Interviewer: The target is a PqqD family protein from Sphingomonadaceae: MAGSQAIGCTMPLTLGSPVEGASRPSFHASLDGQAAIVELDSGAVFRLAKQATPGEIAEVLQSKREEIEDAATRLAGDGFITHRDGGVEILITALDL

The starting antibody Fv, numbered sequentially along each chain, is: VH: QVQLQESGPGLVKPSETLSLTCTVSGFSLTDYAGHWVRQAPGKGLEWLGVIMYDGRQRYNTPFTSRLTISVDTSKNQFSLKLSSVTAADTAVYYCARFSLWDDHHWGQGTLVTVSS VL: EIVLTQSPDFQSVTPKEKVTITCRASQSISTYLHWYQQKPDQSPKLLIKHASSLQSGIPSRFSGSGSGTDFTLTINSLEAEDAATYYCQQLSNAQATFGQGTKLEIK

Computed backbone of the complex, before any changes:
């Protein structure tokens, strides 16, 4: 890390790495420096990765990070966030994509 | 540039349905949820509900049995219907766009009076 | 449901003095709290979003602070034009909740 916080001026939500072992595809995220989890329901996974085999889903979703990040950012901006201990959760559905 | 404008009848009879439309410009309802807020004379702001472009909505608990909010993204409009009104529903009704990080915008408000 | 309680309900103040208005949430809302000013016969005007971010065009005498459940709006040197009603608002859980309001009058 270069020791500066250049992020956040134009990107209030930053999508991080996938959550290991999650039952639904999920990503770690930062929302204004606060820990967040971005989850995708089955409809969202289908919309983003409908031609992927089960073994390919994780890689296909990684190729769709921009779309996932944009949807999560819009949902958070509209107040569609759930407060949890230690952070927030954002659920993306097919309708958000 | 960003504008929201309420329209609808200013007078509604008791027991009838109050119906308002918000027309937005300068942004798309596919990008931002639409909110309704009211303010009775001399009282505070009261949130009524929210609608997203896909029809997802949430209503303030006291209004769940009487309130319907709907959206027509092709017209950049969203609407409010409040059934079975009484004098207690007399208020200025605002439509609004809220955001955690973008600007907030309000309509000018429209007074609706419930009177025989 | 999240409830926002403001204090005080009303305050009569002298110009140039410091004014503090508090907002307490019934549960943690992180920093997702906004402050509004409303003058008679006008739409509410956003002053501060996200607890502490001052909106463009709002005088620097206004500031906000807090996180979790306790939030404060401060006016460091009150001016006559600041006579208004002030509301806190939270935006989360797909809801926009308002506090009951704090009316400031000039002595």
């Amino acid at each position: 890390m270069a020791g500066s916080q250049a992020i956040g001026c134009t990107m209030p939500l930053t999508l991080g790495s996938p959550v290991e072992g999650a039952s639904r595809p999920s990503f770690h995220a930062s929302l204004d420096g606060q820990a967040a989890i971005v989850e995708l329901d089955s409809g969202a996974v289908f919309r983003l990765a409908k031609q992927a085999t089960p073994g390919e889903i994780a890689e296909v979703l990684q190729s769709k990070r921009e779309e996932i990040e944009d949807a999560a950012t819009r949902l958070a901006g509209d107040g569609f966030i759930t407060h949890r201990d230690g952070g927030v959760e954002i659920l993306i559905t097919a309708l958000d994509l | 540039q960003v504008q929201l404008q309420e329209s609808g009848p200013g007078l509604v009879k008791p027991s009838e349905t109050l119906s308002l439309t918000c027309t937005v410009s300068g942004f798309s309802l596919t990008d931002y949820a639409g909110h309704w807020v009211r303010q009775a004379p001399g009282k505070g702001l009261e949130w009524l509900g929210v609608i997203m472009y896909d029809g997802r909505q949430r209503y303030n608990t006291p209004f769940t049995s009487r309130l319907t909010i709907s959206v027509d993204t092709s017209k950049n409009q969203f609407s409010l219907k409040l059934s079975s009104v009484t004098a207690a529903d007399t208020a200025v009704y605002y439509c609004a766009r809220f955001s955690l990080w973008d600007d907030h915008h309000w309509g000018q408000g429209t007074l609706v009076t419930v009177s025989s | 449901e999240i409830v926002l309680t403001q204090s005080p309900d009303f305050q009569s103040v002298t110009p140039k003095e410091k004014v503090t208005i508090t907002c307490r949430a019934s549960q943690s809302i992180s920093t997702y709290l906004h402050w509004y000013q409303q003058k008679p016969d006008q739409s509410p005007k956003l002053l501060i979003k996200h607890a502490s971010s001052l909106q463009s065009g709002i005088p620097s005498r206004f500031s906000g602070s807090g996180s979790g459940t306790d939030f404060t709006l401060t006016i460091n040197s009150l001016e006559a034009e600041d006579a208004a009603t002030y509301y806190c608002q939270q935006l989360s859980n797909a809801q926009a909740t308002f506090g009951q309001g704090t009316k400031l009058e000039i002595k």

All structures and binding changes here are computed predictions, not laboratory measurements.

After heavy W101S, how well does this antibody bind?

Designer: Less well than before, the prediction suggests. The CDR-H3 tryptophan lies against target P12, L31, T73, A76 and G77. With serine, the complex cannot be placed reliably, so I can only infer that this design misses that broad contact. The starting design stays.

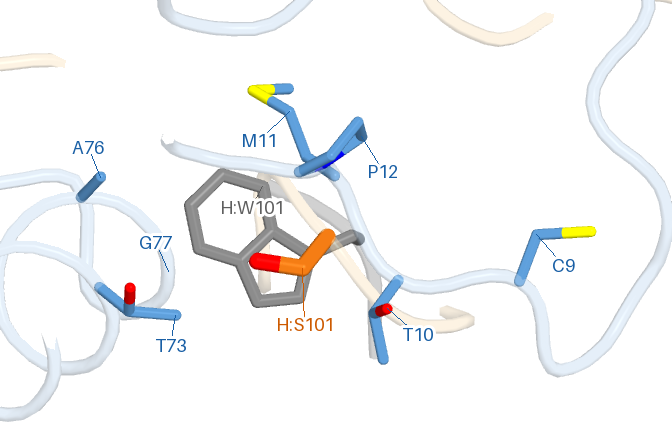
Heavy W101S near target P12, T73, A76 and G77, with the old side chain gray, the new one orange and target residues blue. In every panel, a dashed line is a polar contact in that particular model; the text goes by what most predictions agree on, which may be fewer bonds.

Interviewer: Would heavy D54N outcompete the starting design?

Designer: Yes, by a wide predicted margin. The CDR-H2 aspartate touches target L95 but sits near another negative charge, target D96. Neutral asparagine hydrogen-bonds to both D96 and the L95 backbone, plausibly turning repulsion into attraction. The mutation is carried forward.

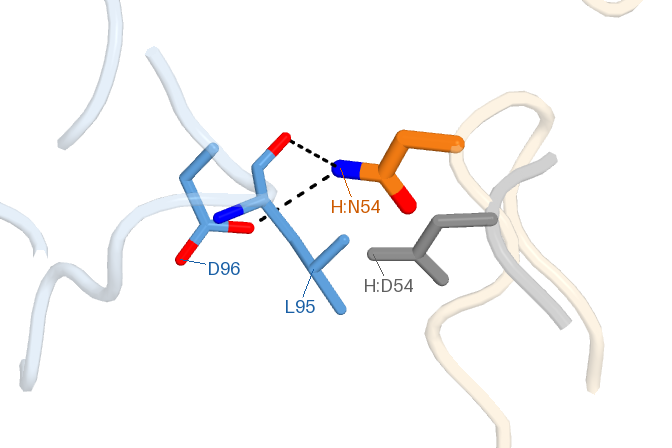
Heavy D54N beside target L95 and D96.

Interviewer: Is light Y32F with light S92I predicted to strengthen or weaken binding?

Designer: To weaken it, so neither is kept. Light Y32 touches target L31, I81 and H83, whereas phenylalanine retains only L31. Isoleucine at light 92 contacts target I81 and H83 but cannot make serine's hydrogen bond to H83. Each mutation removes a hydroxyl, and either could be responsible.

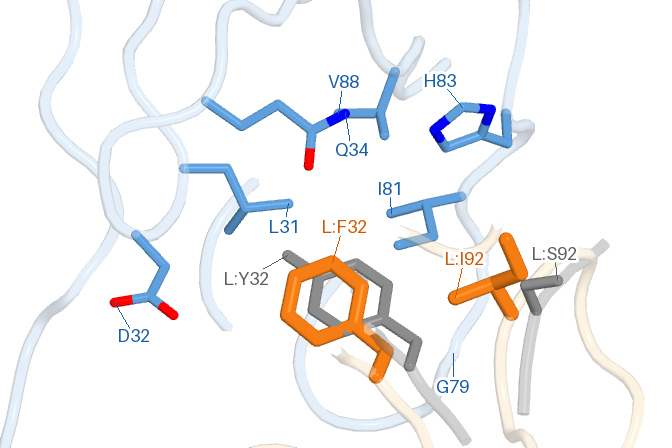
Light Y32F and S92I with target L31, I81 and H83.

Interviewer: How well does the antibody bind after light A94G?

Designer: Probably better, going by the prediction. This CDR-L3 position gives up its contact with target F80 but keeps its backbone hydrogen bond to target G79. New hydrogen bonds join heavy S99 to target G77, light Q27 to target H83, and light N93 to target T82, though light S92 loses its bond to H83. Glycine's flexibility may let the loops settle differently. This becomes the best design so far.

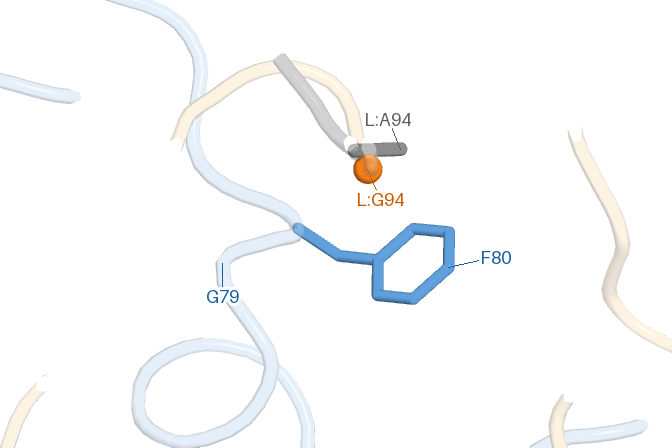
Light A94G next to target G79 and F80.

Interviewer: Would a mutant with heavy W101L and light G94F outcompete that design?

Designer: No, it is expected to lose, and both are dropped. The smaller leucine reaches target T73 and G77 but abandons P12, L31 and A76. Phenylalanine meets target F80, perhaps at the cost of loop flexibility. Heavy N54 also loses its hydrogen bond to target D96. The two mutations' effects cannot be separated.

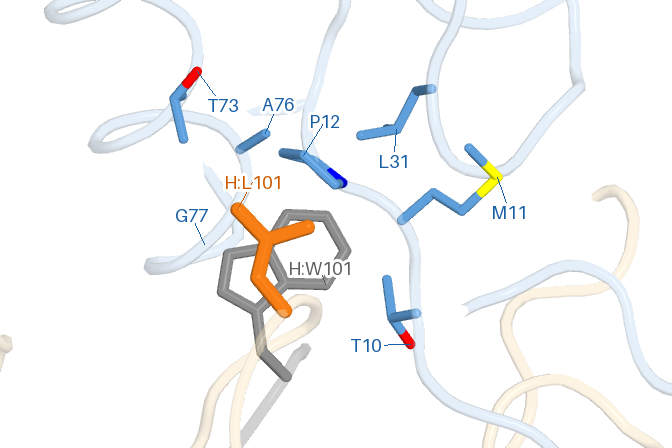
Heavy W101L among target P12, L31, T73, A76 and G77.

Interviewer: Does light Q27S strengthen or weaken predicted binding?

Designer: Neither; it stays about the same. Glutamine hydrogen-bonds to the backbone of target H83, while the shorter serine makes no lasting contact. That bond appears dispensable, but with nothing gained, glutamine stays.

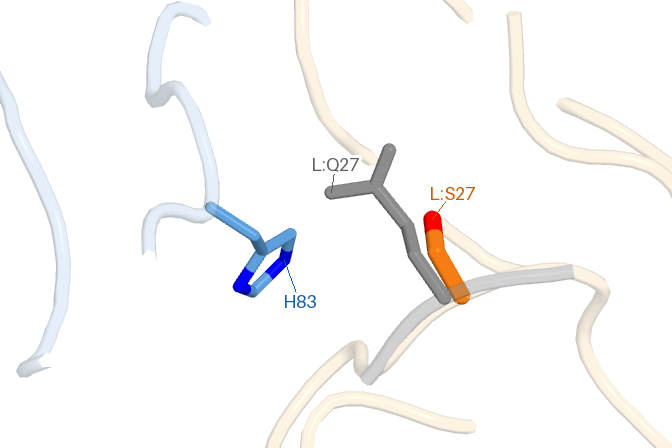
Light Q27S near target H83.

Interviewer: After heavy A33K and light S92Y, how well does it bind?

Designer: Far less well, according to the prediction. Heavy A33 rests against target D78 and hydrogen-bonds to it through its own backbone, while light S92 touches target I81. Both replacements are much bulkier, so crowding is plausible, but the modelled arrangement is too uncertain to show it. Neither is kept.

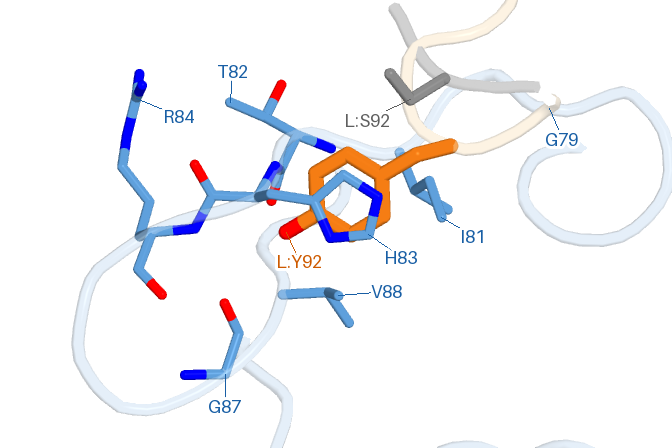
Light S92Y, laid onto the earlier design's pose, with target G79, I81, T82 and H83.

Interviewer: Would heavy S99G outcompete the best design so far?

Designer: Plausibly not; they look evenly matched in the prediction. Serine hydrogen-bonds to the backbone of target G77, which glycine only grazes. The bond seems to add little, perhaps because water is an equally good partner. Serine remains.

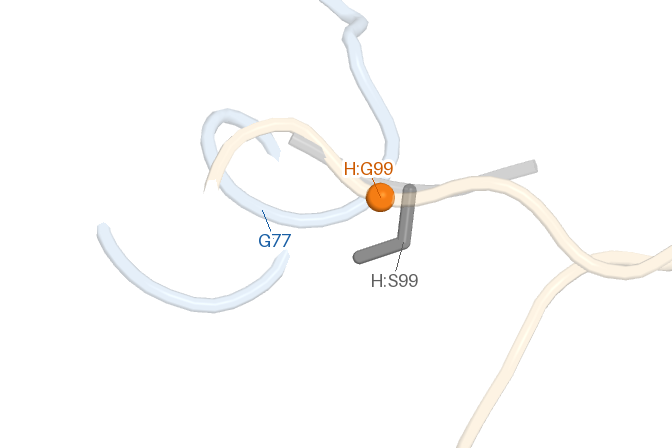
Heavy S99G beside target G77.

Interviewer: Is heavy N54I with light S28Y predicted to strengthen or weaken binding?

Designer: To weaken it. Isoleucine still touches target L95 and D96, but its hydrocarbon side chain cannot supply asparagine's hydrogen bonds. Light 28 only skims the target either way, although neighbouring light Q27 loses its bond to target H83. I suspect the heavy mutation, but it is not tested alone. Both are discarded.

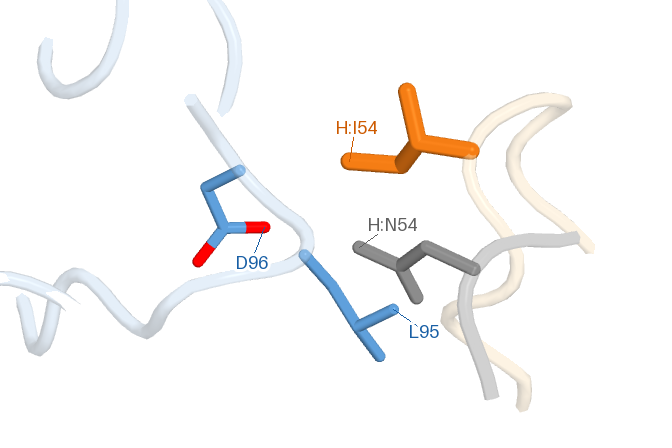
Heavy N54I with target L95 and D96.

Interviewer: How well does the heavy M52R mutant bind?

Designer: About as well as before, by prediction. Arginine preserves methionine's contacts with target L75 and F80 and adds salt bridges to target D78 and D96, while heavy R56 loses touch with L75. The cost of stripping water from those charges may cancel their attraction. Methionine stays.

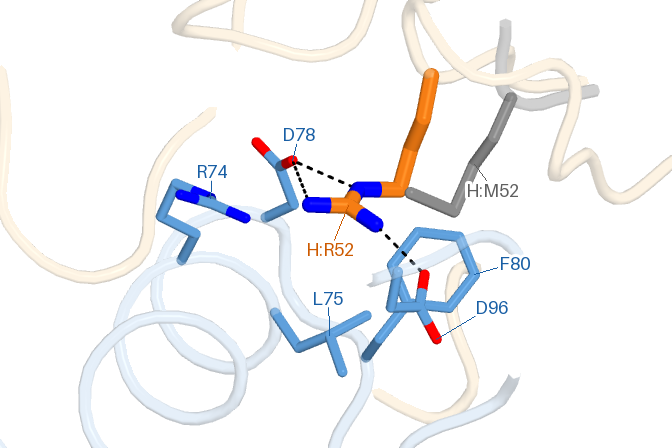
Heavy M52R among target L75, D78, F80 and D96.

Interviewer: Would light Y32D outcompete the best design so far?

Designer: No, it is predicted to lose. Tyrosine spans target L31, I81 and H83, whereas aspartate reaches only H83, albeit with a hydrogen bond. A short, charged side chain is probably a poor partner for the nonpolar leucine and isoleucine. Tyrosine is retained.

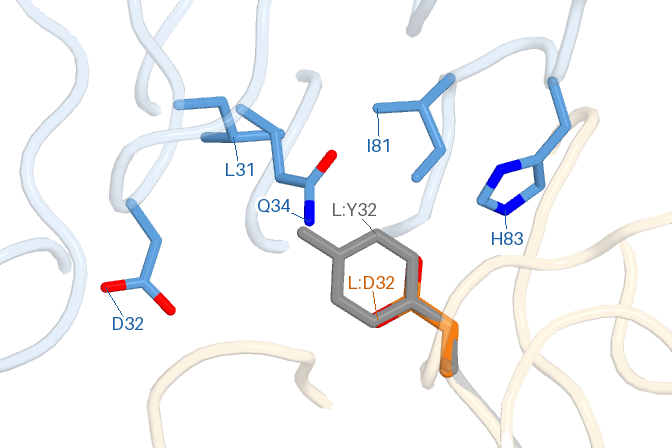
Light Y32D near target L31, D32, I81 and H83.

Interviewer: Does heavy W101S with light S30W strengthen or weaken predicted binding?

Designer: It is predicted to strengthen it, and both are carried forward. Light 30 trades a hydrogen bond to target Q34 for a broad ring lying against target D32 and Q34. Heavy 101 gives up its extensive contacts and merely brushes the surface, while heavy L100 and light Y32 now reach target M11.

Heavy W101S alone loses in the starting design, so the new tryptophan may be compensating, or the smaller serine may make room around target M11. The background has changed too, so neither mutation gets sole credit.

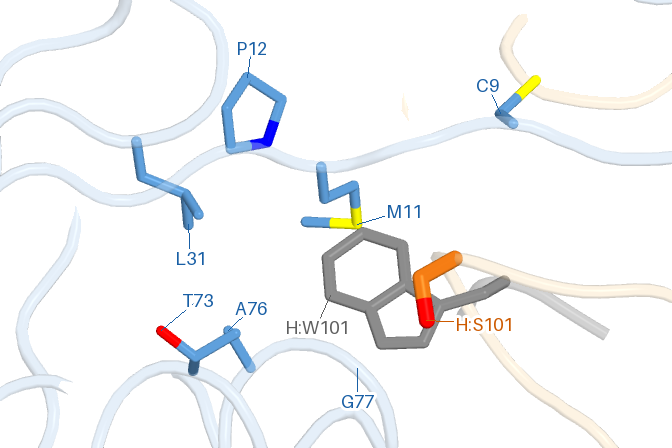
Heavy W101S with target C9, M11, P12, L31 and G77.

Interviewer: After light Y32R, how well does this new design bind?

Designer: Predicted binding is about as good as before. Tyrosine now touches target M11 and I81 and hydrogen-bonds to target D32. Arginine lies along target L31 and I81, hydrogen-bonding to target Q34 and the L31 backbone. Its long stem and polar tip may serve much as tyrosine's ring and hydroxyl do. It is not adopted.

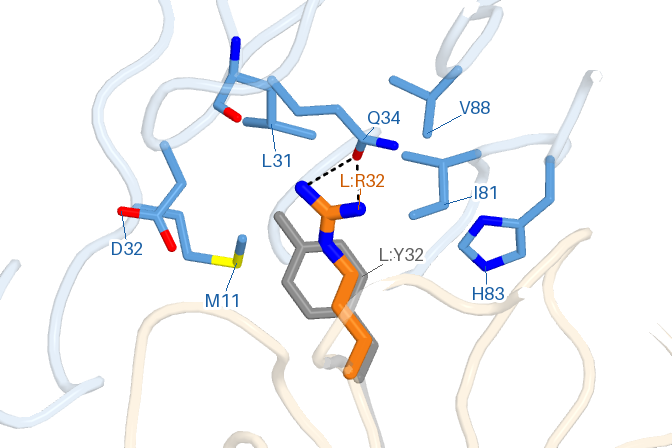
Light Y32R among target M11, L31, D32, Q34 and I81.

Interviewer: Would heavy M52V outcompete the best design so far?

Designer: Probably not; the prediction has them level. Both side chains touch target F80, so a smaller nonpolar group seems sufficient. Methionine remains.

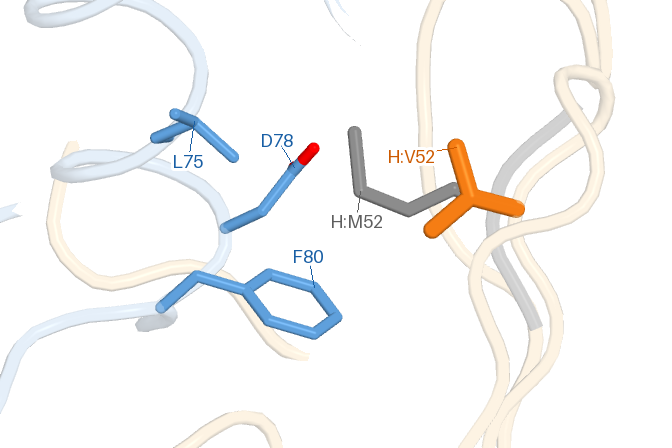
Heavy M52V near target L75, D78 and F80.

Interviewer: Is light I29S predicted to strengthen or weaken binding?

Designer: To weaken it greatly, so isoleucine stays. Both residues touch target H83, so the direct contact does not explain the drop. Elsewhere, light Q27 and N93 lose their hydrogen bonds to target H83 and T82, and light W30 picks up target G87 and V88. Isoleucine may brace CDR-L1 in a shape that serine cannot hold.

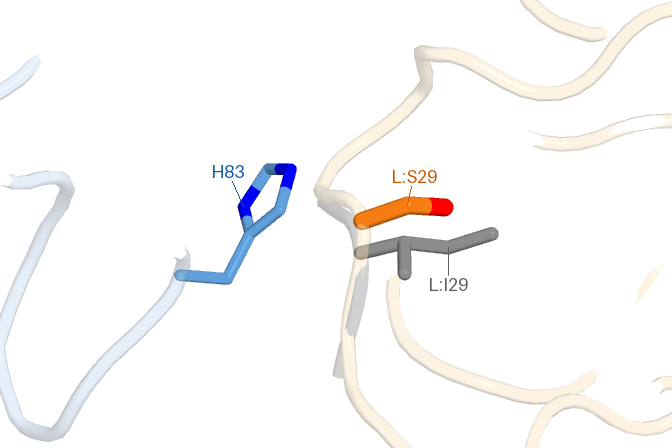
Light I29S beside target H83.

Interviewer: Which design ranks best overall?

Designer: The one carrying heavy D54N and W101S with light S30W and A94G. It is predicted to bind far better than the start, and its interface is modelled with confidence. Its sequence is: VH: QVQLQESGPGLVKPSETLSLTCTVSGFSLTDYAGHWVRQAPGKGLEWLGVIMYNGRQRYNTPFTSRLTISVDTSKNQFSLKLSSVTAADTAVYYCARFSLSDDHHWGQGTLVTVSS VL: EIVLTQSPDFQSVTPKEKVTITCRASQSIWTYLHWYQQKPDQSPKLLIKHASSLQSGIPSRFSGSGSGTDFTLTINSLEAEDAATYYCQQLSNGQATFGQGTKLEIK

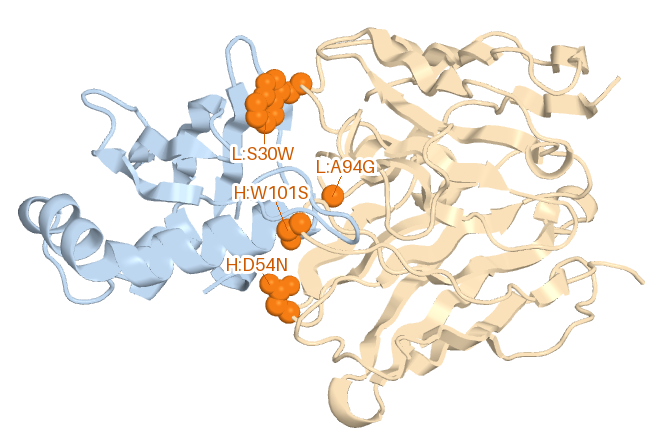
The whole final complex, with the target pale blue, the antibody pale orange and side chains that differ from the start as orange spheres.

Interviewer: What does this target want from a binder?

Designer: In the heavy chain, the predictions favor a neutral hydrogen-bonding side chain at 54, facing target L95 and D96, with heavy R56 supplying a salt bridge to D96. Heavy 52 covers target F80, and methionine, valine and arginine all serve. Backbone hydrogen bonds from heavy L100 and light N93 and G94 hold target G77, G79 and I81, with glycine preferred at light 94.

In CDR-L1, they favor nonpolar isoleucine at 29, tryptophan at 30 against target D32 and Q34 when paired with serine at heavy 101, and a long, polar-tipped side chain at light 32 that reaches target I81.

They argue against aspartate at heavy 54 or light 32, serine at light 29, and enlarging heavy 33 and light 92 together. Extra salt bridges at heavy 52 bring no predicted gain, and the hydrogen bonds of light Q27 and heavy S99 each look optional.